The target was cold shock-like protein CspD, with the sequence: MQTGIVKWFNNAKGFGFILPEGGGADIFAHYSSIDMGGYKTLKAGQAVSYETVNGPKGLHATNIHATDASSDGESTEVTDAATENQLTAD

The starting design was a 68-residue helical minibinder: SEEEELKLEAMKDILEDLKEEGLDIYPDAKREYDALKDAISSGASSSEIEAASKKAIGIFGRAVEELS

The site centred on the aromatic strand residues W8, F15 and F17 of the target, bordered by loops carrying K13, D26 and K57. Binder helix 1 laid K7, A10 and I14 across these rings, and its D17 formed a salt bridge with target K13. Helix 3 gathered I57, F60 and V64 around target W8, while the binder's N-terminal loop lay against target K57. All structures and binding effects described here were computed, and none was measured.

The first variant, L6E+K7E, was predicted to bind more weakly than the starting design. Binder K7 had rested on target F17 and hydrogen-bonded to the backbone of target D26, whereas L6 had no consistent partner. The variant could not be placed reliably on the target. Glutamate at position 7 would remove a hydrogen-bond donor and bring negative charge near target D26, a plausible cost, although the two replacements were not separated.

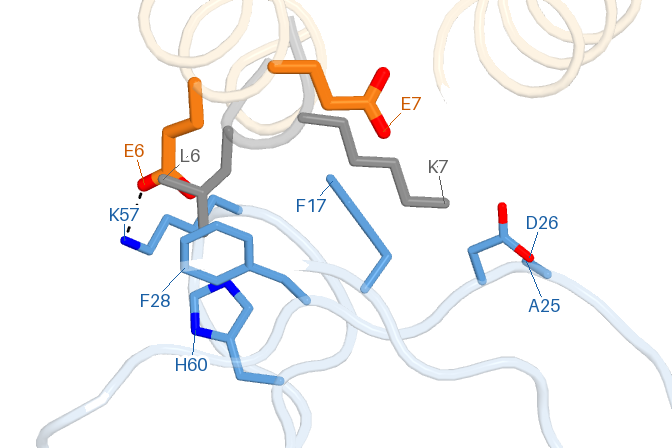
Binder replacements L6E and K7E with target F17, A25, D26, F28, K57 and H60, showing old side chains in gray, new ones in orange and target residues in blue. Dashes in these pictures mark polar contacts in a single prediction; the text follows the consensus of the predictions, so the two can differ.

The predicted effect of I57P was negative. In helix 3, the isoleucine had contacted target K7, W8, F17 and D26, and its backbone had hydrogen-bonded to W8. No dependable binding geometry emerged with proline, which probably disturbed the helix and removed useful hydrophobic bulk.

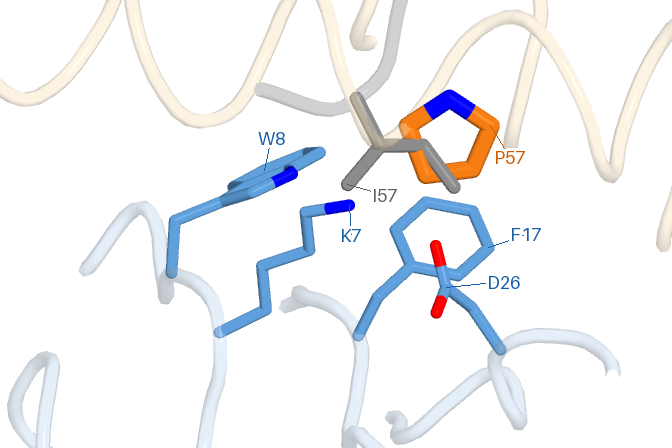
Binder replacement I57P with target K7, W8, F17 and D26.

A10R+V64Y produced a large predicted loss. Binder A10 had sat against target F15, and V64 against target W8 and N10. The variant's placement was uncertain, so its contacts could not be read. Both new side chains were much bigger, and crowding of the aromatic surface by either could have been responsible.

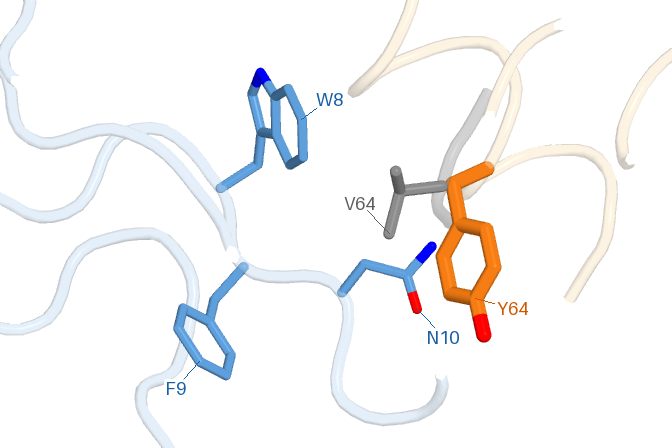
Binder replacement V64Y, with the variant laid onto the earlier design's pose, beside target W8, F9 and N10.

With E2M, predicted binding was essentially unchanged, and the starting design was kept. The loop glutamate had leaned on target K57, while methionine only grazed target P56 and K57. A negative charge at this position therefore seemed dispensable, despite the nearby lysine.

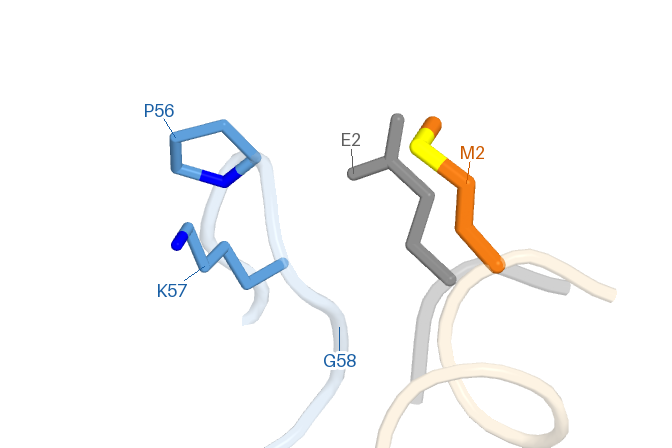
Binder replacement E2M with target P56, K57 and G58.

R31K+E50A had a neutral predicted effect and was not retained. Position 31, in helix 2, made no lasting contact with either side chain. In helix 3, alanine gave up the contact of E50 with target A25. Hydrogen bonds from binder K7 and K54 to the backbones of target D26 and G24, respectively, also disappeared, suggesting some tolerance along this edge of the site.

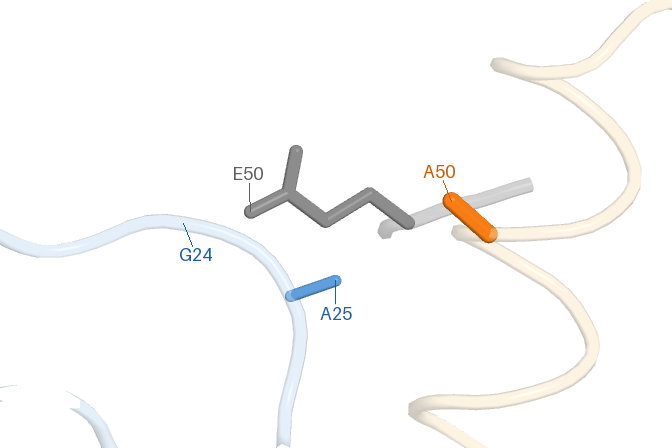
Binder replacement E50A with target G24 and A25.

For D17E+G61A, predicted binding was weaker. Binder D17 had paired with target K13, and G61 in helix 3 had lightly touched target W8. The variant had no well-defined bound arrangement. A longer acid might have fitted the salt bridge less well, or an added methyl group might have crowded the tryptophan; this variant alone could not distinguish the two.

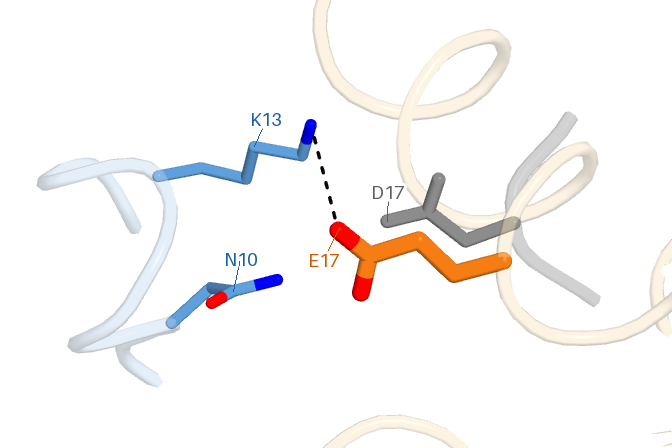
Binder replacement D17E with target N10 and K13.

V64N+S68Q was predicted to bind more tightly and became the best design so far. N64 preserved the valine's contacts with target W8 and N10 while adding hydrogen bonds to N10 and the backbone of target F9. At the C-terminus, Q68 brushed target F9 and N10, where serine had made no regular contact. An amide suits the polar groups exposed beside the tryptophan, making N64 the likelier contributor, though it was not tested alone.

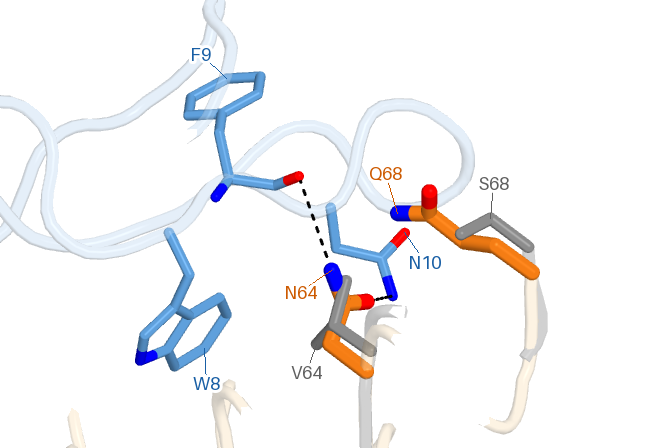
Binder replacements V64N and S68Q with target W8, F9 and N10.

Adding D13E+G61L to that design gave a predicted loss. Binder residue 13 stayed against target K13, and L61 made fuller contact with target W8 than glycine had. Elsewhere, the salt bridge between binder K54 and target D26 was lost. The leucine may have displaced helix 3, so that extra hydrophobic contact came at the expense of the overall fit.

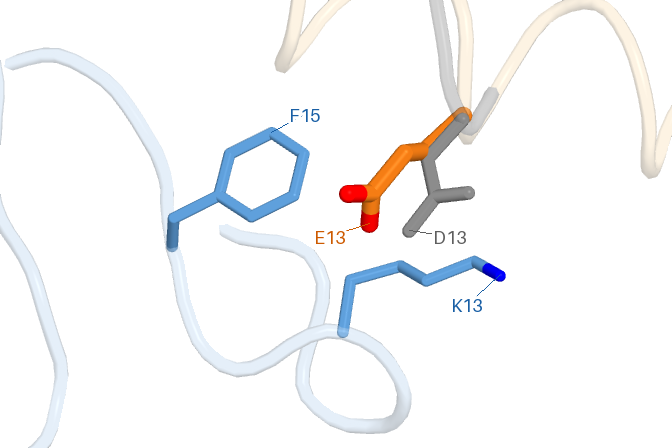
Binder replacement D13E with target K13 and F15.

E4Y+E5A brought a large predicted gain, and both replacements were carried forward. Y4 only skimmed target K57, but A5, at the start of helix 1, settled against that lysine and formed a main-chain hydrogen bond with it. Neither glutamate had engaged the target consistently. Binder L6 also gained a main-chain hydrogen bond with target K57 and contact with target H60, and binder E9 came against K57, while binder E50 lost a hydrogen bond to the backbone of target A25. The pair apparently let the start of helix 1 seat more closely on the target loop, although neither replacement could be credited separately.

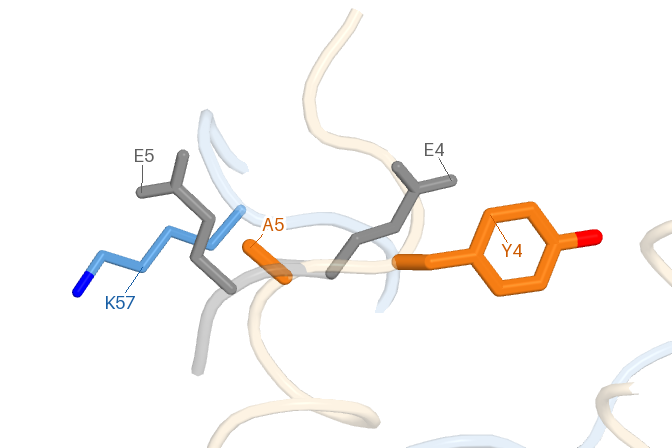
Binder replacements E4Y and E5A with target K57.

A5E+L6A was predicted to bind far more weakly than the new best design so far. The restored E5 lacked the main-chain hydrogen bond and made only glancing contact with target P56 and K57. A6 retained its backbone bond and its contacts with target F28 and K57, but no longer reached H60. Farther along the helix, binder E9, A10 and D13 lost their packing against target K57, F17 and F15, respectively. Positions 5 and 6 together thus appeared to influence the seating of much of helix 1.

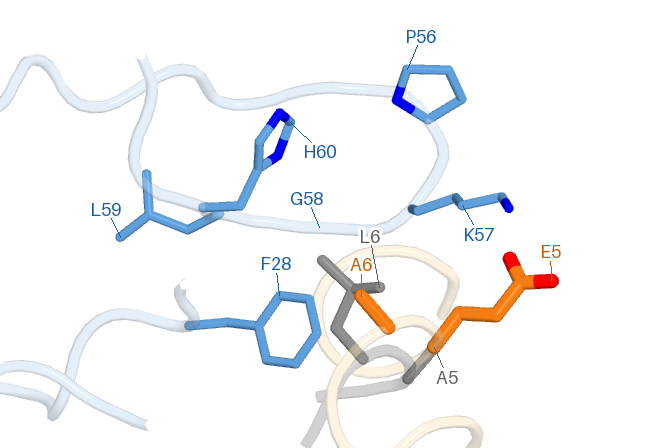
Binder replacements A5E and L6A with target F28, P56, K57, G58, L59 and H60.

The predicted effect of E9Q+I57V was negative. Binder E9 had formed a salt bridge with target K57, which the neutral glutamine scarcely reached. Binder V57 kept the backbone hydrogen bond to target W8 and the contacts with W8, F17 and D26, and also touched target K7. Loss of the charge pair was the more visible explanation, but the smaller valine may also have filled its space less completely.

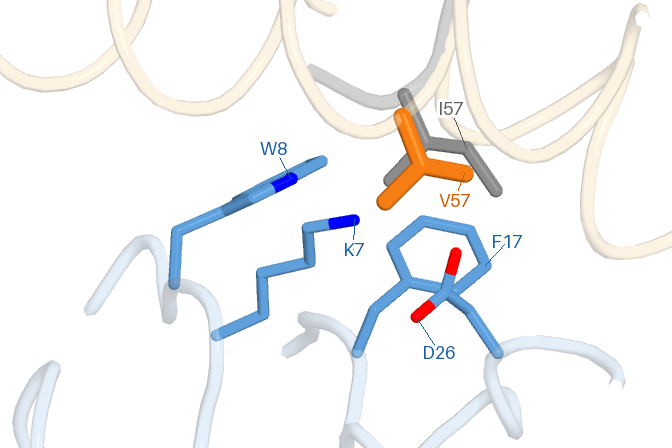
Binder replacement I57V with target K7, W8, F17 and D26.

K54A+Q68I weakened predicted binding. Binder K54 had made a salt bridge with target D26 and a hydrogen bond to the backbone of target G24, and alanine could supply neither. Residue 68 had no persistent contact in this background, before or after replacement. The lysine's polar interactions probably outweighed any repulsion from the nearby target K7.

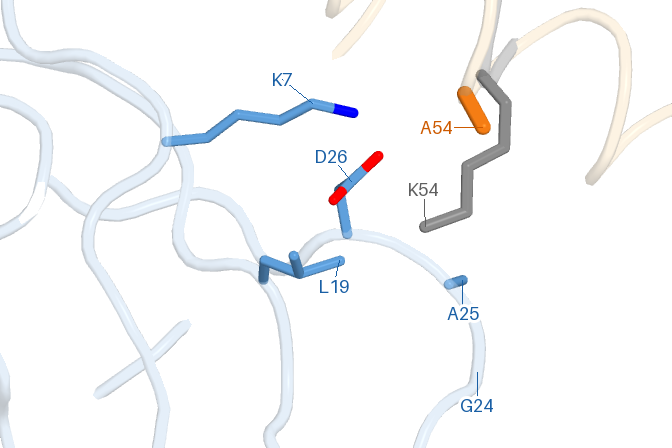
Binder replacement K54A with target K7, L19, G24, A25 and D26.

D17E alone left predicted binding about the same and was not adopted. Both acids formed the salt bridge with target K13, whose flexible side chain could presumably accommodate either length. This pointed to G61A as the likelier cause of the earlier D17E+G61A loss, although the surrounding design had since changed.

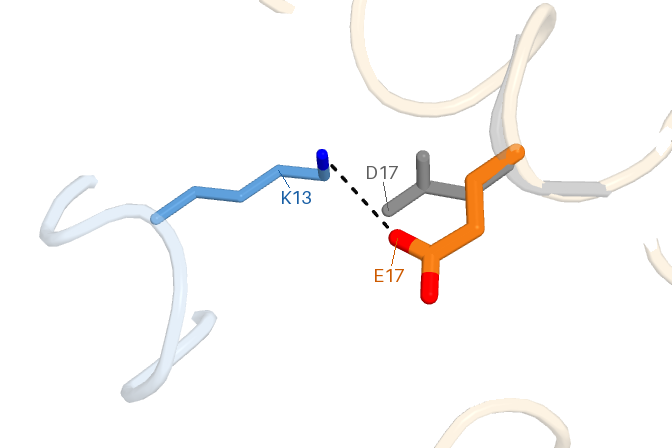
Binder replacement D17E with target K13.

With E2N, predicted binding was stronger, and this variant became the best design so far. Asparagine, like the glutamate before it, made only marginal contact with target P56, K57 and G58. The contacts did not explain the gain.

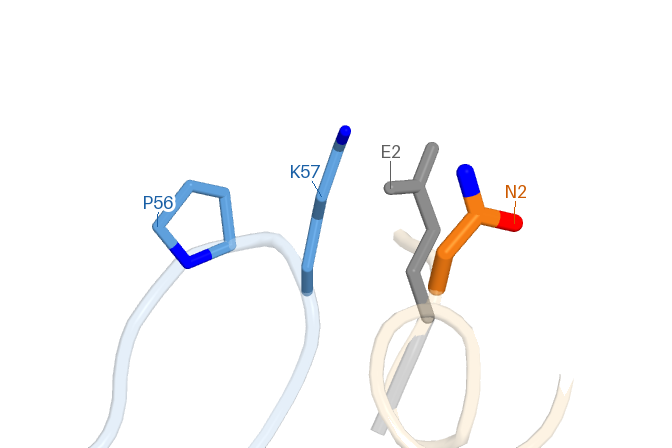
Binder replacement E2N with target P56 and K57.

D13E made no appreciable difference to predicted binding, so aspartate was kept. Either residue lay against target K13 and F15 and formed a salt bridge with the lysine. By inference, G61L was the more probable source of the D13E+G61L loss, again allowing for the different background.

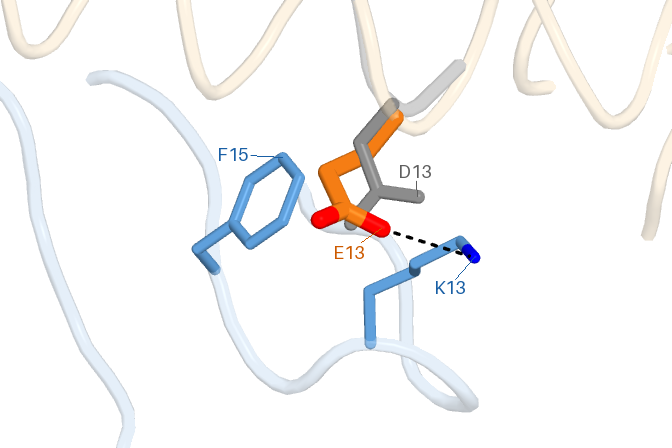
Binder replacement D13E with target K13 and F15.

S1T+K7R resulted in a large predicted loss. Residue 1 had no stable target contact in either form, and binder R7 reproduced the lysine's contact with target F17 and hydrogen bond to the backbone of target D26. However, binder A10 lost its packing against target F17, as did binder D13 against target F15. The bulkier guanidinium group may have lifted helix 1 from the rings, though a contribution from S1T was not excluded.

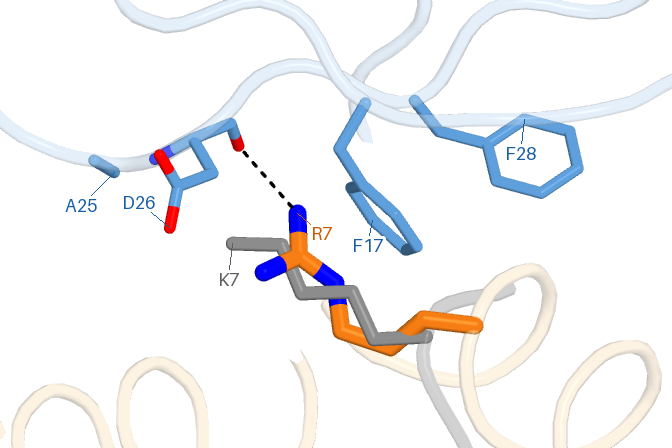
Binder replacement K7R with target F17, A25, D26 and F28.

The best design overall carried E2N+E4Y+E5A+V64N+S68Q. It had a confidently modelled interface and was predicted to bind far more tightly than the starting design.

Its sequence was: SNEYALKLEAMKDILEDLKEEGLDIYPDAKREYDALKDAISSGASSSEIEAASKKAIGIFGRANEELQ

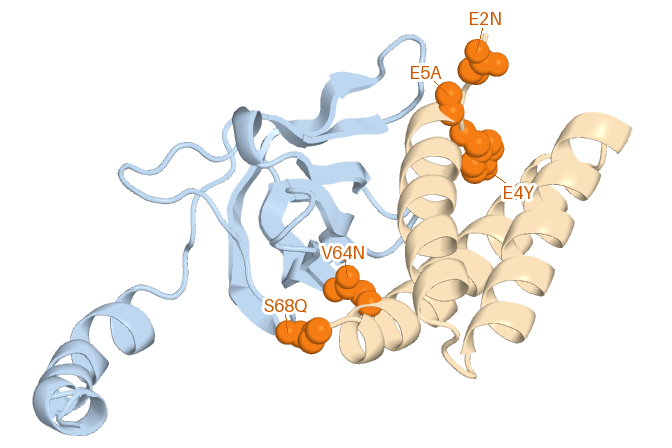
The whole final complex, with the target in pale blue, the binder in pale orange and side chains that differ from the start as orange spheres.

Taken together, the predictions favored a binder that covered the target's aromatic surface closely and met its rim with polar groups. The nonpolar contacts came from binder L6 against target F28 and H60, a small A10 against target F15, F17 and F28, and the larger I14, I57 and F60 around target W8. At the rim, the favored design placed acids at binder position 9 for target K57 and at positions 13 and 17 for target K13, with aspartate or glutamate serving at the latter two. It kept lysines at binder positions 7 and 54, facing target D26. Predicted gains accompanied tyrosine and alanine at positions 4 and 5, where the start of helix 1 formed backbone hydrogen bonds with target K57, and asparagine at 64 (introduced with Q68), which bonded to target F9 and N10. Asparagine was also favored at position 2, for no evident structural reason.

The predictions argued against proline at binder position 57 and, by inference, against any side chain in place of G61. Less certainly, because these replacements came in pairs, they disfavored arginine or glutamate at 7, bulky residues at 10 or 64, glutamate at 5, replacing L6, and removing the charge at 9 or 54.